Client: The target is a DUF4296 domain-containing protein from a Flavobacteriales bacterium.

Target sequence: MKIKYIIFFILLISCRQKETNNNTDILSVQKIQKILLEVHLAEANFEMNKSKDKKVAQNILTTQYLSIFKKYETSKSVFDTSIAYYSQRPDILEKIYSNMLNDLNQTKSSAFQK

Starting minibinder: MSSPSFLFNGPDAEERRRRLMEALLRAAIRFAREKGDPELQRKFEEMAEEFRRNGKPTPSEAFAEFLSFLN

Structure prediction before any mutation:
């Protein structure tokens, strides 16, 4: 891990075609998409319920975060690093959200047919 | 770990929030356009302009708005 800040930063800017080891600390596009969706759903529920009982809504949100990270076998640190990485690549980030919104639309259709 | 607003915790949280919101709104506008729903497209375009002007709403609030339109 020597010189990790400089080499890590440069590699993130340069190219991903050559064996950049950022993949070990960066969640895949598919995994970040799923985690981000669950985080947004949890936070949307918080926004809709906070006026009724903010303390309860906060406790539920906290529990949901812990469950999400456990479910995907990841951590706050890895997730934060991954989000920072993808947030600097707006074309990829937009694609992540596009897939997410399409999946939600399909899920809503399925829920209505039940 | 910090509990609420997990996405927007840490030293670069404000910039990260802005970038996530911009990406979400661009994706939402494209989604509405591809669905042929001009009312929804206009709503997200207005949300994008408001965000550019004053930084509101948050990504989670925008996401909740998207969910309400799916009903």
């Amino acid at each position: 891990m020597k010189i990790k800040y400089i080499i890590f930063f440069i590699l993130l800017i340069s190219c991903r075609q050559k064996e950049t080891n950022n993949n070990t600390d960066i969640l895949s596009v598919q995994k970040i998409q799923k985690i981000l969706l669950e985080v947004h759903l949890a936070e949307a529920n918080f926004e809709m319920n906070k006026s009724k009982d903010k303390k309860v809504a906060q406790n539920i949100l906290t529990t949901q975060y812990l469950s999400i990270f456990k479910k995907y076998e990841t951590s706050k640190s890895v997730f934060d690093t991954s989000i920072a990485y993808y947030s600097q690549r707006p074309d990829i980030l937009e694609k992540i959200y596009s897939n997410m919104l399409n999946d939600l639309n399909q899920t809503k259709s399925s829920a209505f047919q039940k | 770990m910090s509990s609420p607003s997990f996405l927007f915790n840490g030293p670069d949280a404000e910039e990260r929030r802005r970038r996530l919101m911009e990406a979400l709104l661009r994706a939402a506008i494209r989604f509405a356009r591809e669905k042929g729903d001009p009312e929804l497209q206009r709503k997200f375009e207005e949300m994008a302009e408001e965000f550019r002007r004053n930084g509101k709403p948050t990504p989670s609030e925008a996401f909740a708005e998207f969910l309400s339109f799916l009903n």

All structures and binding outcomes here are predicted from models of the complex, not measured. How does the binder fare with F31R, K35R and S60V?

Consultant: It ranks worse. Binder F31 lies against target L101 and N105, and arginine trades that for a hydrogen bond to N102. V60 touches target A44 but loses serine's hydrogen bond to E43, while position 35 only grazes N105 either way. Both losses could matter.

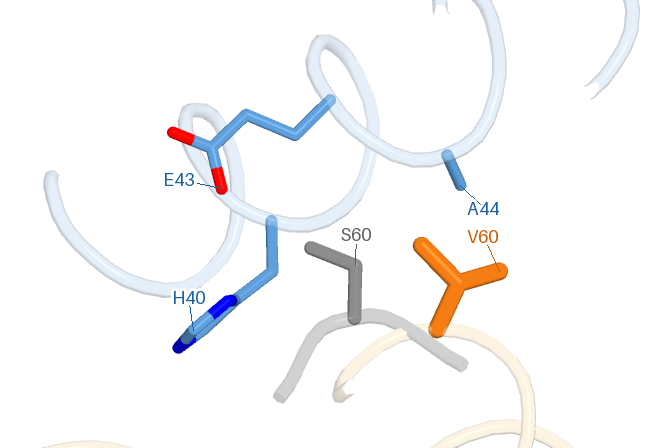
S60V near target H40, E43 and A44, with the old binder overlaid on the new pose; close-ups show old side chains gray, new ones orange and target residues blue. Each close-up shows one of several predicted models, with close polar atoms joined by dashes; the text counts only contacts that most of the models share.

Client: What about F8K, A23R and F66L?

Consultant: This design ranks far worse, with no reliable binding pose. Originally, binder A23 nestles against target L93, E94 and Y97, F66 covers L101 and L104, and F8 brushes E43. Arginine may not fit the alanine's space, but three simultaneous mutations leave the cause open.

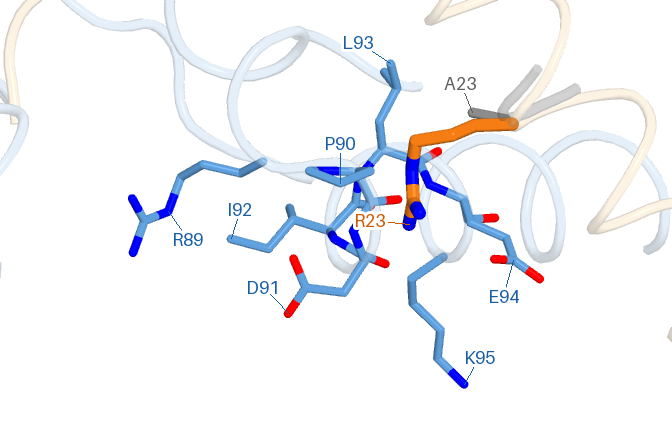
A23R overlaid on the earlier pose, beside target R89 through K95.

Client: And S3R with L67I?

Consultant: The ranking is about the same. Binder position 3 has no lasting contact as either residue. Isoleucine at 67 keeps target L104 but releases L41, a loss that seems tolerable.

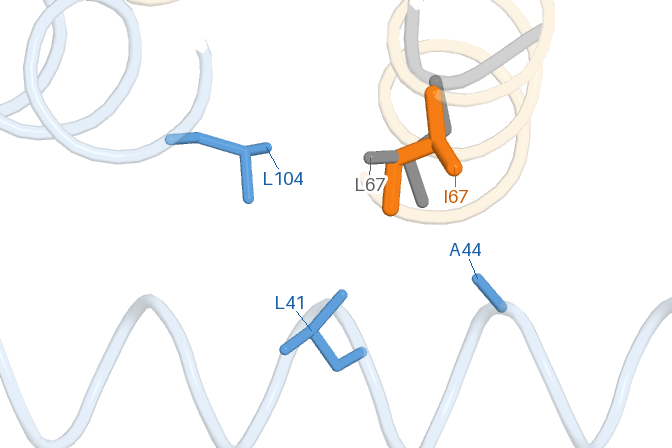
L67I with target L41, A44 and L104.

Client: How do L20Q, L24A and F66Y do?

Consultant: Together they rank far worse. In the binder's first helix, Q20 loses target L93 and A24 loses L101, though both retain Y97. In the third helix, Y66 also loses L101. The likely problem is thinner cover over this hydrophobic surface.

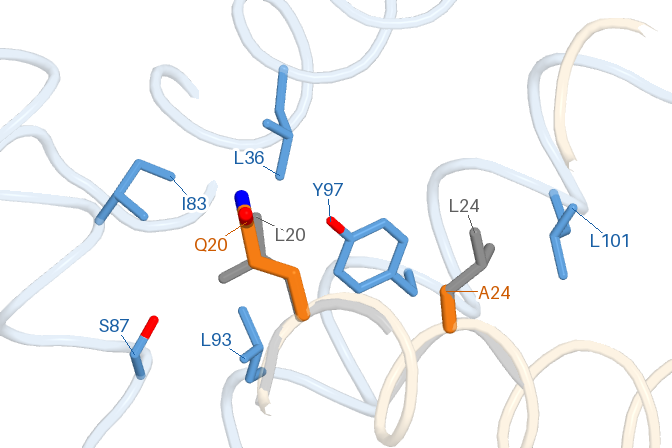
L20Q and L24A among target L36, I83, S87, L93, Y97 and L101.

Client: What happens with M1E, R26N and F66V?

Consultant: The ranking hardly moves. Binder N26 still touches target E94 without arginine's salt bridge, V66 keeps L101 but not L104, and position 1 stays unengaged. Neither that salt bridge nor a ring at 66 appears essential.

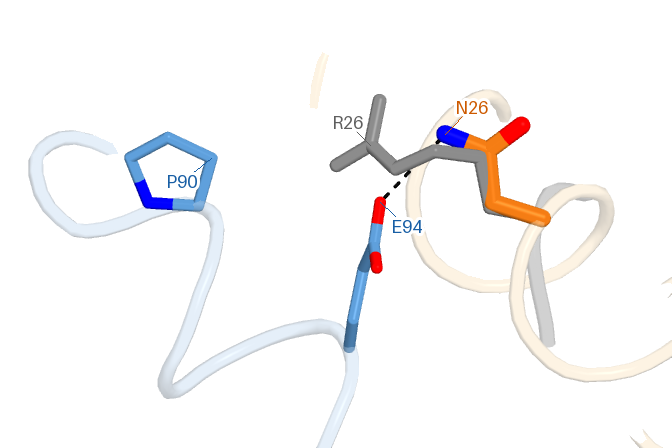
R26N with target P90 and E94.

Client: And R16F with N71E?

Consultant: They rank level with the start, which remains the working design. Binder position 16 shifts from target I83 to A84 and S87, while the terminal residue 71 only skims K108, even with an opposite charge.

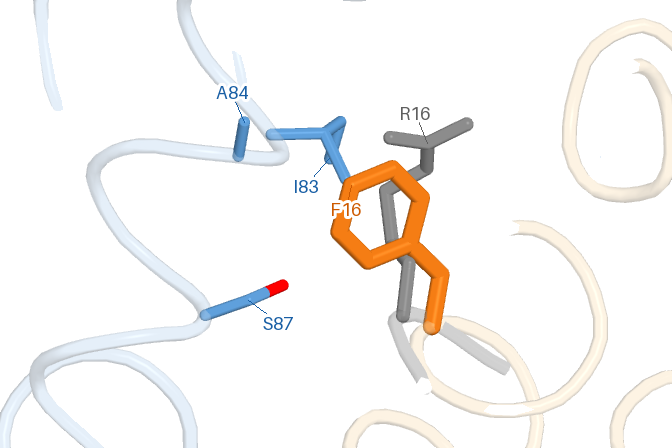
R16F with target I83, A84 and S87.

Client: What if N71E is paired with A23R?

Consultant: That ranks far worse, and no convincing pose emerges. Since N71E was tolerated alongside R16F, A23R is the probable cause. A long, charged side chain presumably cannot fit where alanine meets target L93, E94 and Y97.

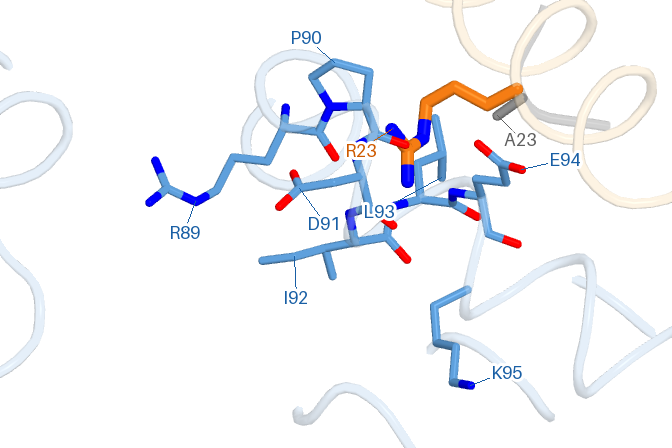
A23R placed on the earlier design's pose, next to target R89 through K95.

Client: How about L24R and F31W?

Consultant: The pair ranks far worse. Binder W31 preserves the contacts with target L101 and N105 and adds a hydrogen bond to N102. R24 keeps Y97 but loses L101, bringing charge to a nonpolar patch. That makes L24R the likelier culprit, though it is not isolated.

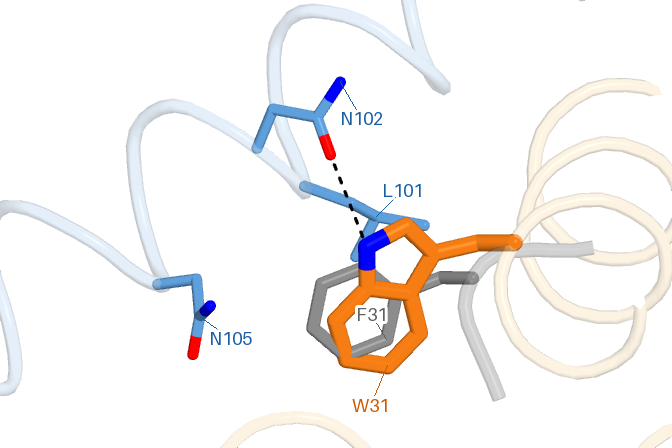
F31W with target L101, N102 and N105.

Client: And R16K with L24F?

Consultant: This ranks better and becomes the working design. Binder K16 keeps target I83, adds A84 and forms a salt bridge with D80. F24 meets Y97 and L101 as leucine did, perhaps filling the space more fully. Binder F8 and L20 also reach I83, while S60 loses its hydrogen bond to E43. Either mutation could be responsible.

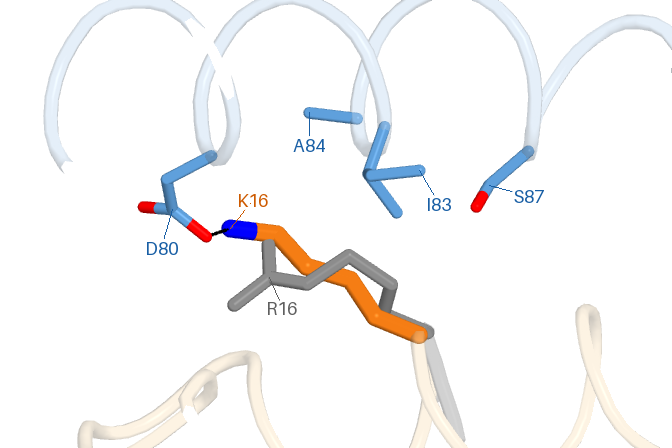
R16K with target D80, I83, A84 and S87.

Client: From there, what do L7R, K16Q and F31Q do?

Consultant: The design ranks worse. Binder L7, in the opening loop, rests among target V39, Y65, F69 and F79, whereas arginine merely grazes K76 and D80. Q16 loses D80 and I83, and Q31 exchanges its N105 contact for a hydrogen bond to N102. Polar groups seem poor replacements for the lost packing.

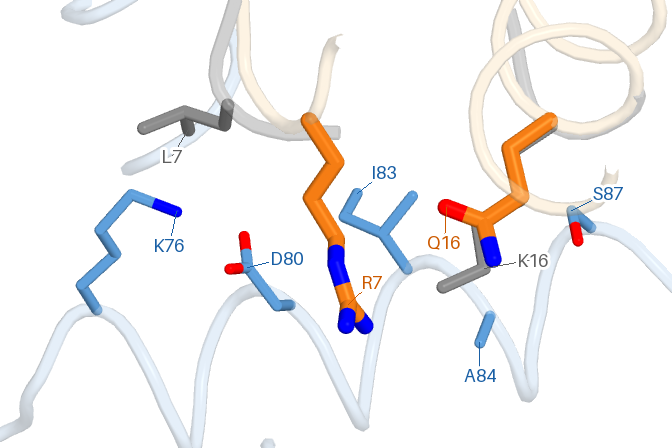
L7R and K16Q near target K76, D80, I83, A84 and S87, with the old binder overlaid on the new pose.

Client: What about F6M, S60T and F63Y?

Consultant: These rank worse too. Binder F63 sits among target L37, H40, L41, M100 and L104; tyrosine retains only H40, to which it hydrogen-bonds. Its hydroxyl probably suits this greasy pocket poorly. M6 gains contact with target Y65 and K76, and T60 keeps E43 and E47.

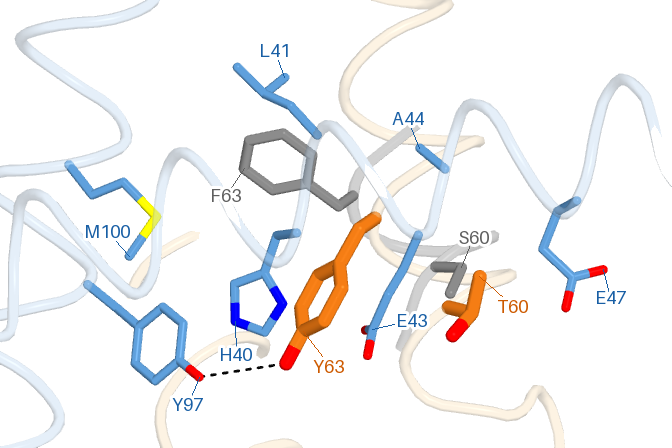
F63Y and S60T with target H40, L41, E43, A44, E47, Y97 and M100.

Client: And F63M with L70N?

Consultant: The ranking is essentially unchanged. Flexible, nonpolar M63 keeps target L37, H40 and M100, swapping L41 and L104 for Y97 and L101, so the pocket apparently needs no ring. Binder N70 gives up leucine's hold on L104, N105 and K108 at no evident net cost.

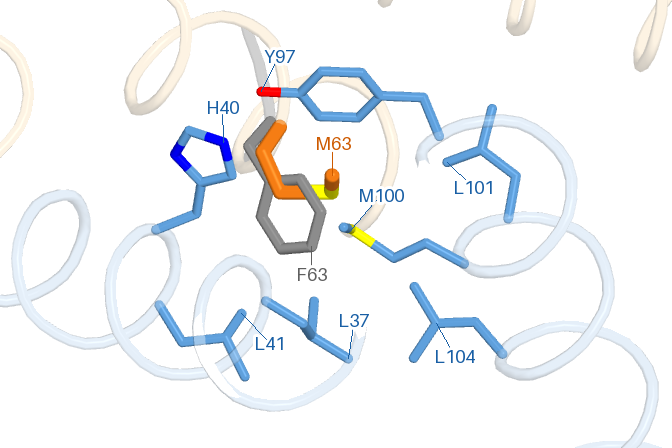
F63M among target L37, H40, L41, Y97, M100, L101 and L104.

Client: How do L7W and A23L fare?

Consultant: They rank far worse. Binder W7 leaves target Y65 and F69 for L36, H40 and E43. L23 keeps L93 and gains P90 but loses E94 and Y97, and binder K16 loses its contacts. Extra bulk at 23 may displace the helix, although tryptophan could contribute.

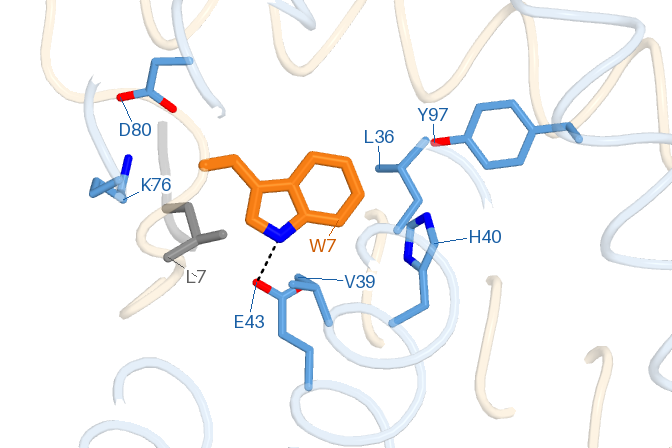
L7W with target L36, V39, H40, E43, K76, D80 and Y97.

Client: What of F8N and A27L?

Consultant: Again the design ranks far worse. Binder N8 abandons target F79 and I83, and neighboring L7 loses Y65 and F79. L27 adds L101 to alanine's contacts with Y97 and S98, yet may crowd the helix. Loop loosening and crowding are both plausible.

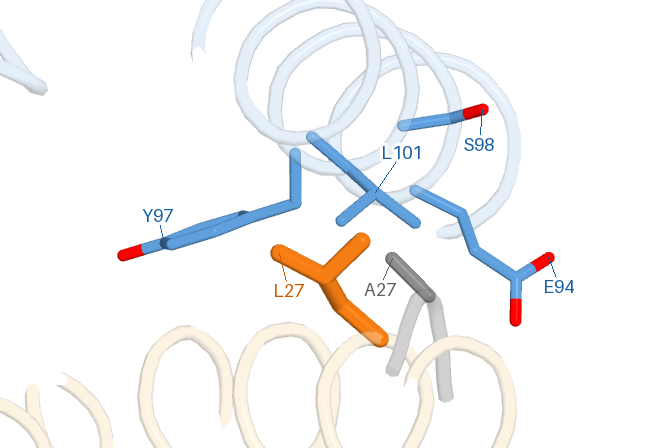
A27L with target E94, Y97, S98 and L101.

Client: And S5D with F66Y?

Consultant: That combination ranks worse. Binder D5, previously unengaged, only brushes target Q58 and Y65. Y66 keeps L101 but loses L104. Valine did likewise without a penalty, so the hydroxyl or the new aspartate may matter more than that contact.

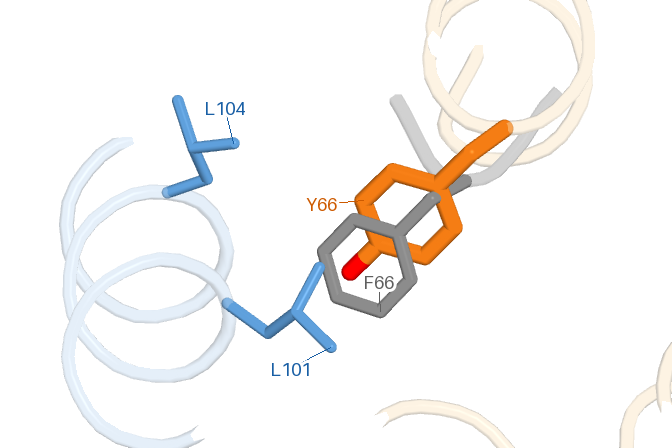
F66Y with target L101 and L104.

Client: What do A27L, A28G and L70Y give?

Consultant: A design that ranks far worse. Binder L27 still meets target Y97 and S98, while G28 loses a faint L101 contact and may weaken the helix. Y70 hydrogen-bonds to N105 but leaves L104 and K108. Both designs with A27L fare badly, suggesting limited room there without proving it.

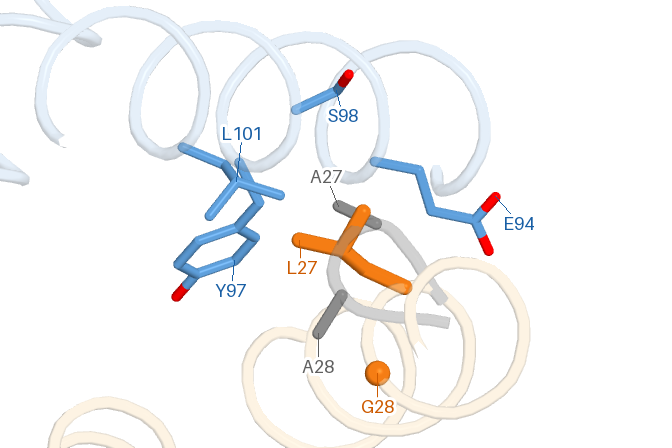
A27L and A28G with target E94, Y97, S98 and L101.

Client: How about F6I, L20F and S60A?

Consultant: This ranks better and is the new working design. Binder F20 extends leucine's contacts with target I83, L93 and Y97 to L36, Y86 and S87, plausibly filling a broad hydrophobic hollow. Where F6 had come to only graze Y65, I6 lies against Y65, F69 and K76, with a backbone hydrogen bond to E43. A60 keeps E43 and E47. The mutations share the credit, and the gain comes despite K16 losing its D80 salt bridge.

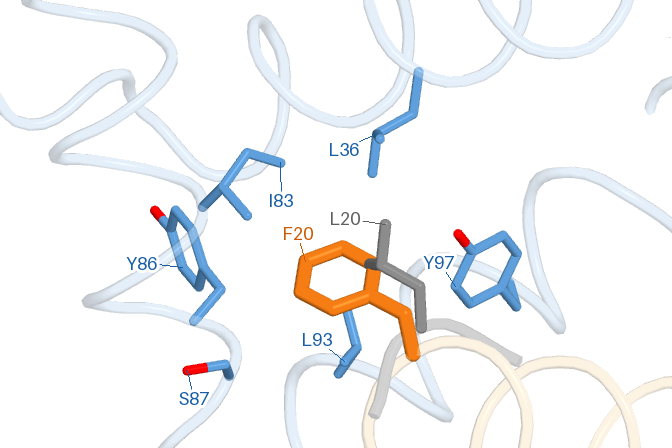
L20F among target L36, I83, Y86, S87, L93 and Y97.

Client: And L7M, P38E and S68D?

Consultant: They rank about even with the working design. Binder M7 keeps target V39 and F79 and adds L36 and H40, preserving the site's nonpolar character. Positions 38 and 68 make no stable target contact before or after.

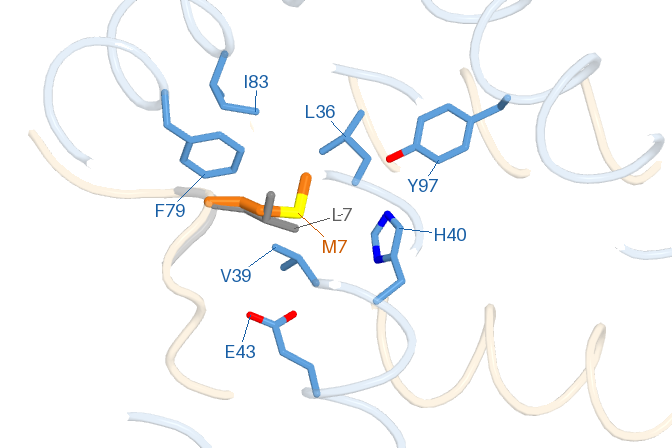
L7M with target L36, V39, H40, E43, F79, I83 and Y97.

Client: What about A60K and N71W?

Consultant: The pair ranks worse. Binder K60 touches target E43 and E47, as alanine does, but forms no salt bridge. W71 moves from grazing F112 to resting on K108, and binder F20 loses Y86. These contacts do not clearly explain the drop.

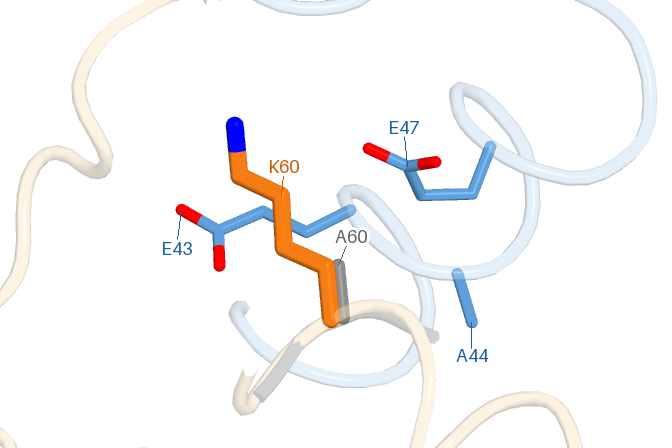
A60K with target E43, A44 and E47.

Client: Which design comes out best overall?

Consultant: The one carrying F6I, R16K, L20F, L24F and S60A. It ranks far better than the start, with a confidently predicted interface.

Final sequence: MSSPSILFNGPDAEEKRRRFMEAFLRAAIRFAREKGDPELQRKFEEMAEEFRRNGKPTPAEAFAEFLSFLN

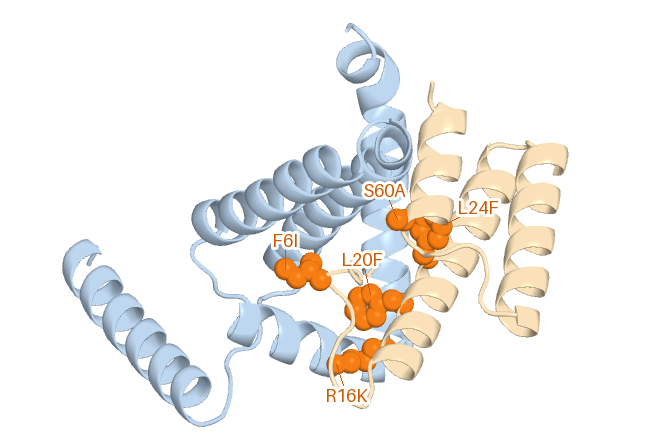
The final complex, with the target pale blue, the binder pale orange and side chains differing from the start as orange spheres.

Client: What does this target want from a binder?

Consultant: The predictions favor broad nonpolar coverage with close helix packing, though most mutations are judged in combination. On the binder's first helix, that means phenylalanines at 20 and 24 against target L93, Y97 and L101, alanines at 23 and 27 beside Y97, and F31 near N105. The third helix is best served by phenylalanine or methionine at 63, in the pocket around target L37, H40 and M100, a nonpolar residue at 66 and alanine at 60. In the loop, the models favor I6, leucine or methionine at 7, and F8, covering the target's V39, Y65, F69, F79 and I83.

They disfavor bulk at binder positions 23 and 27, arginine at 7 or 24, and tyrosine at 63 or 66. Salt bridges to target D80 and E94 look dispensable, and added hydrogen bonds do not appear to repay lost hydrophobic contact.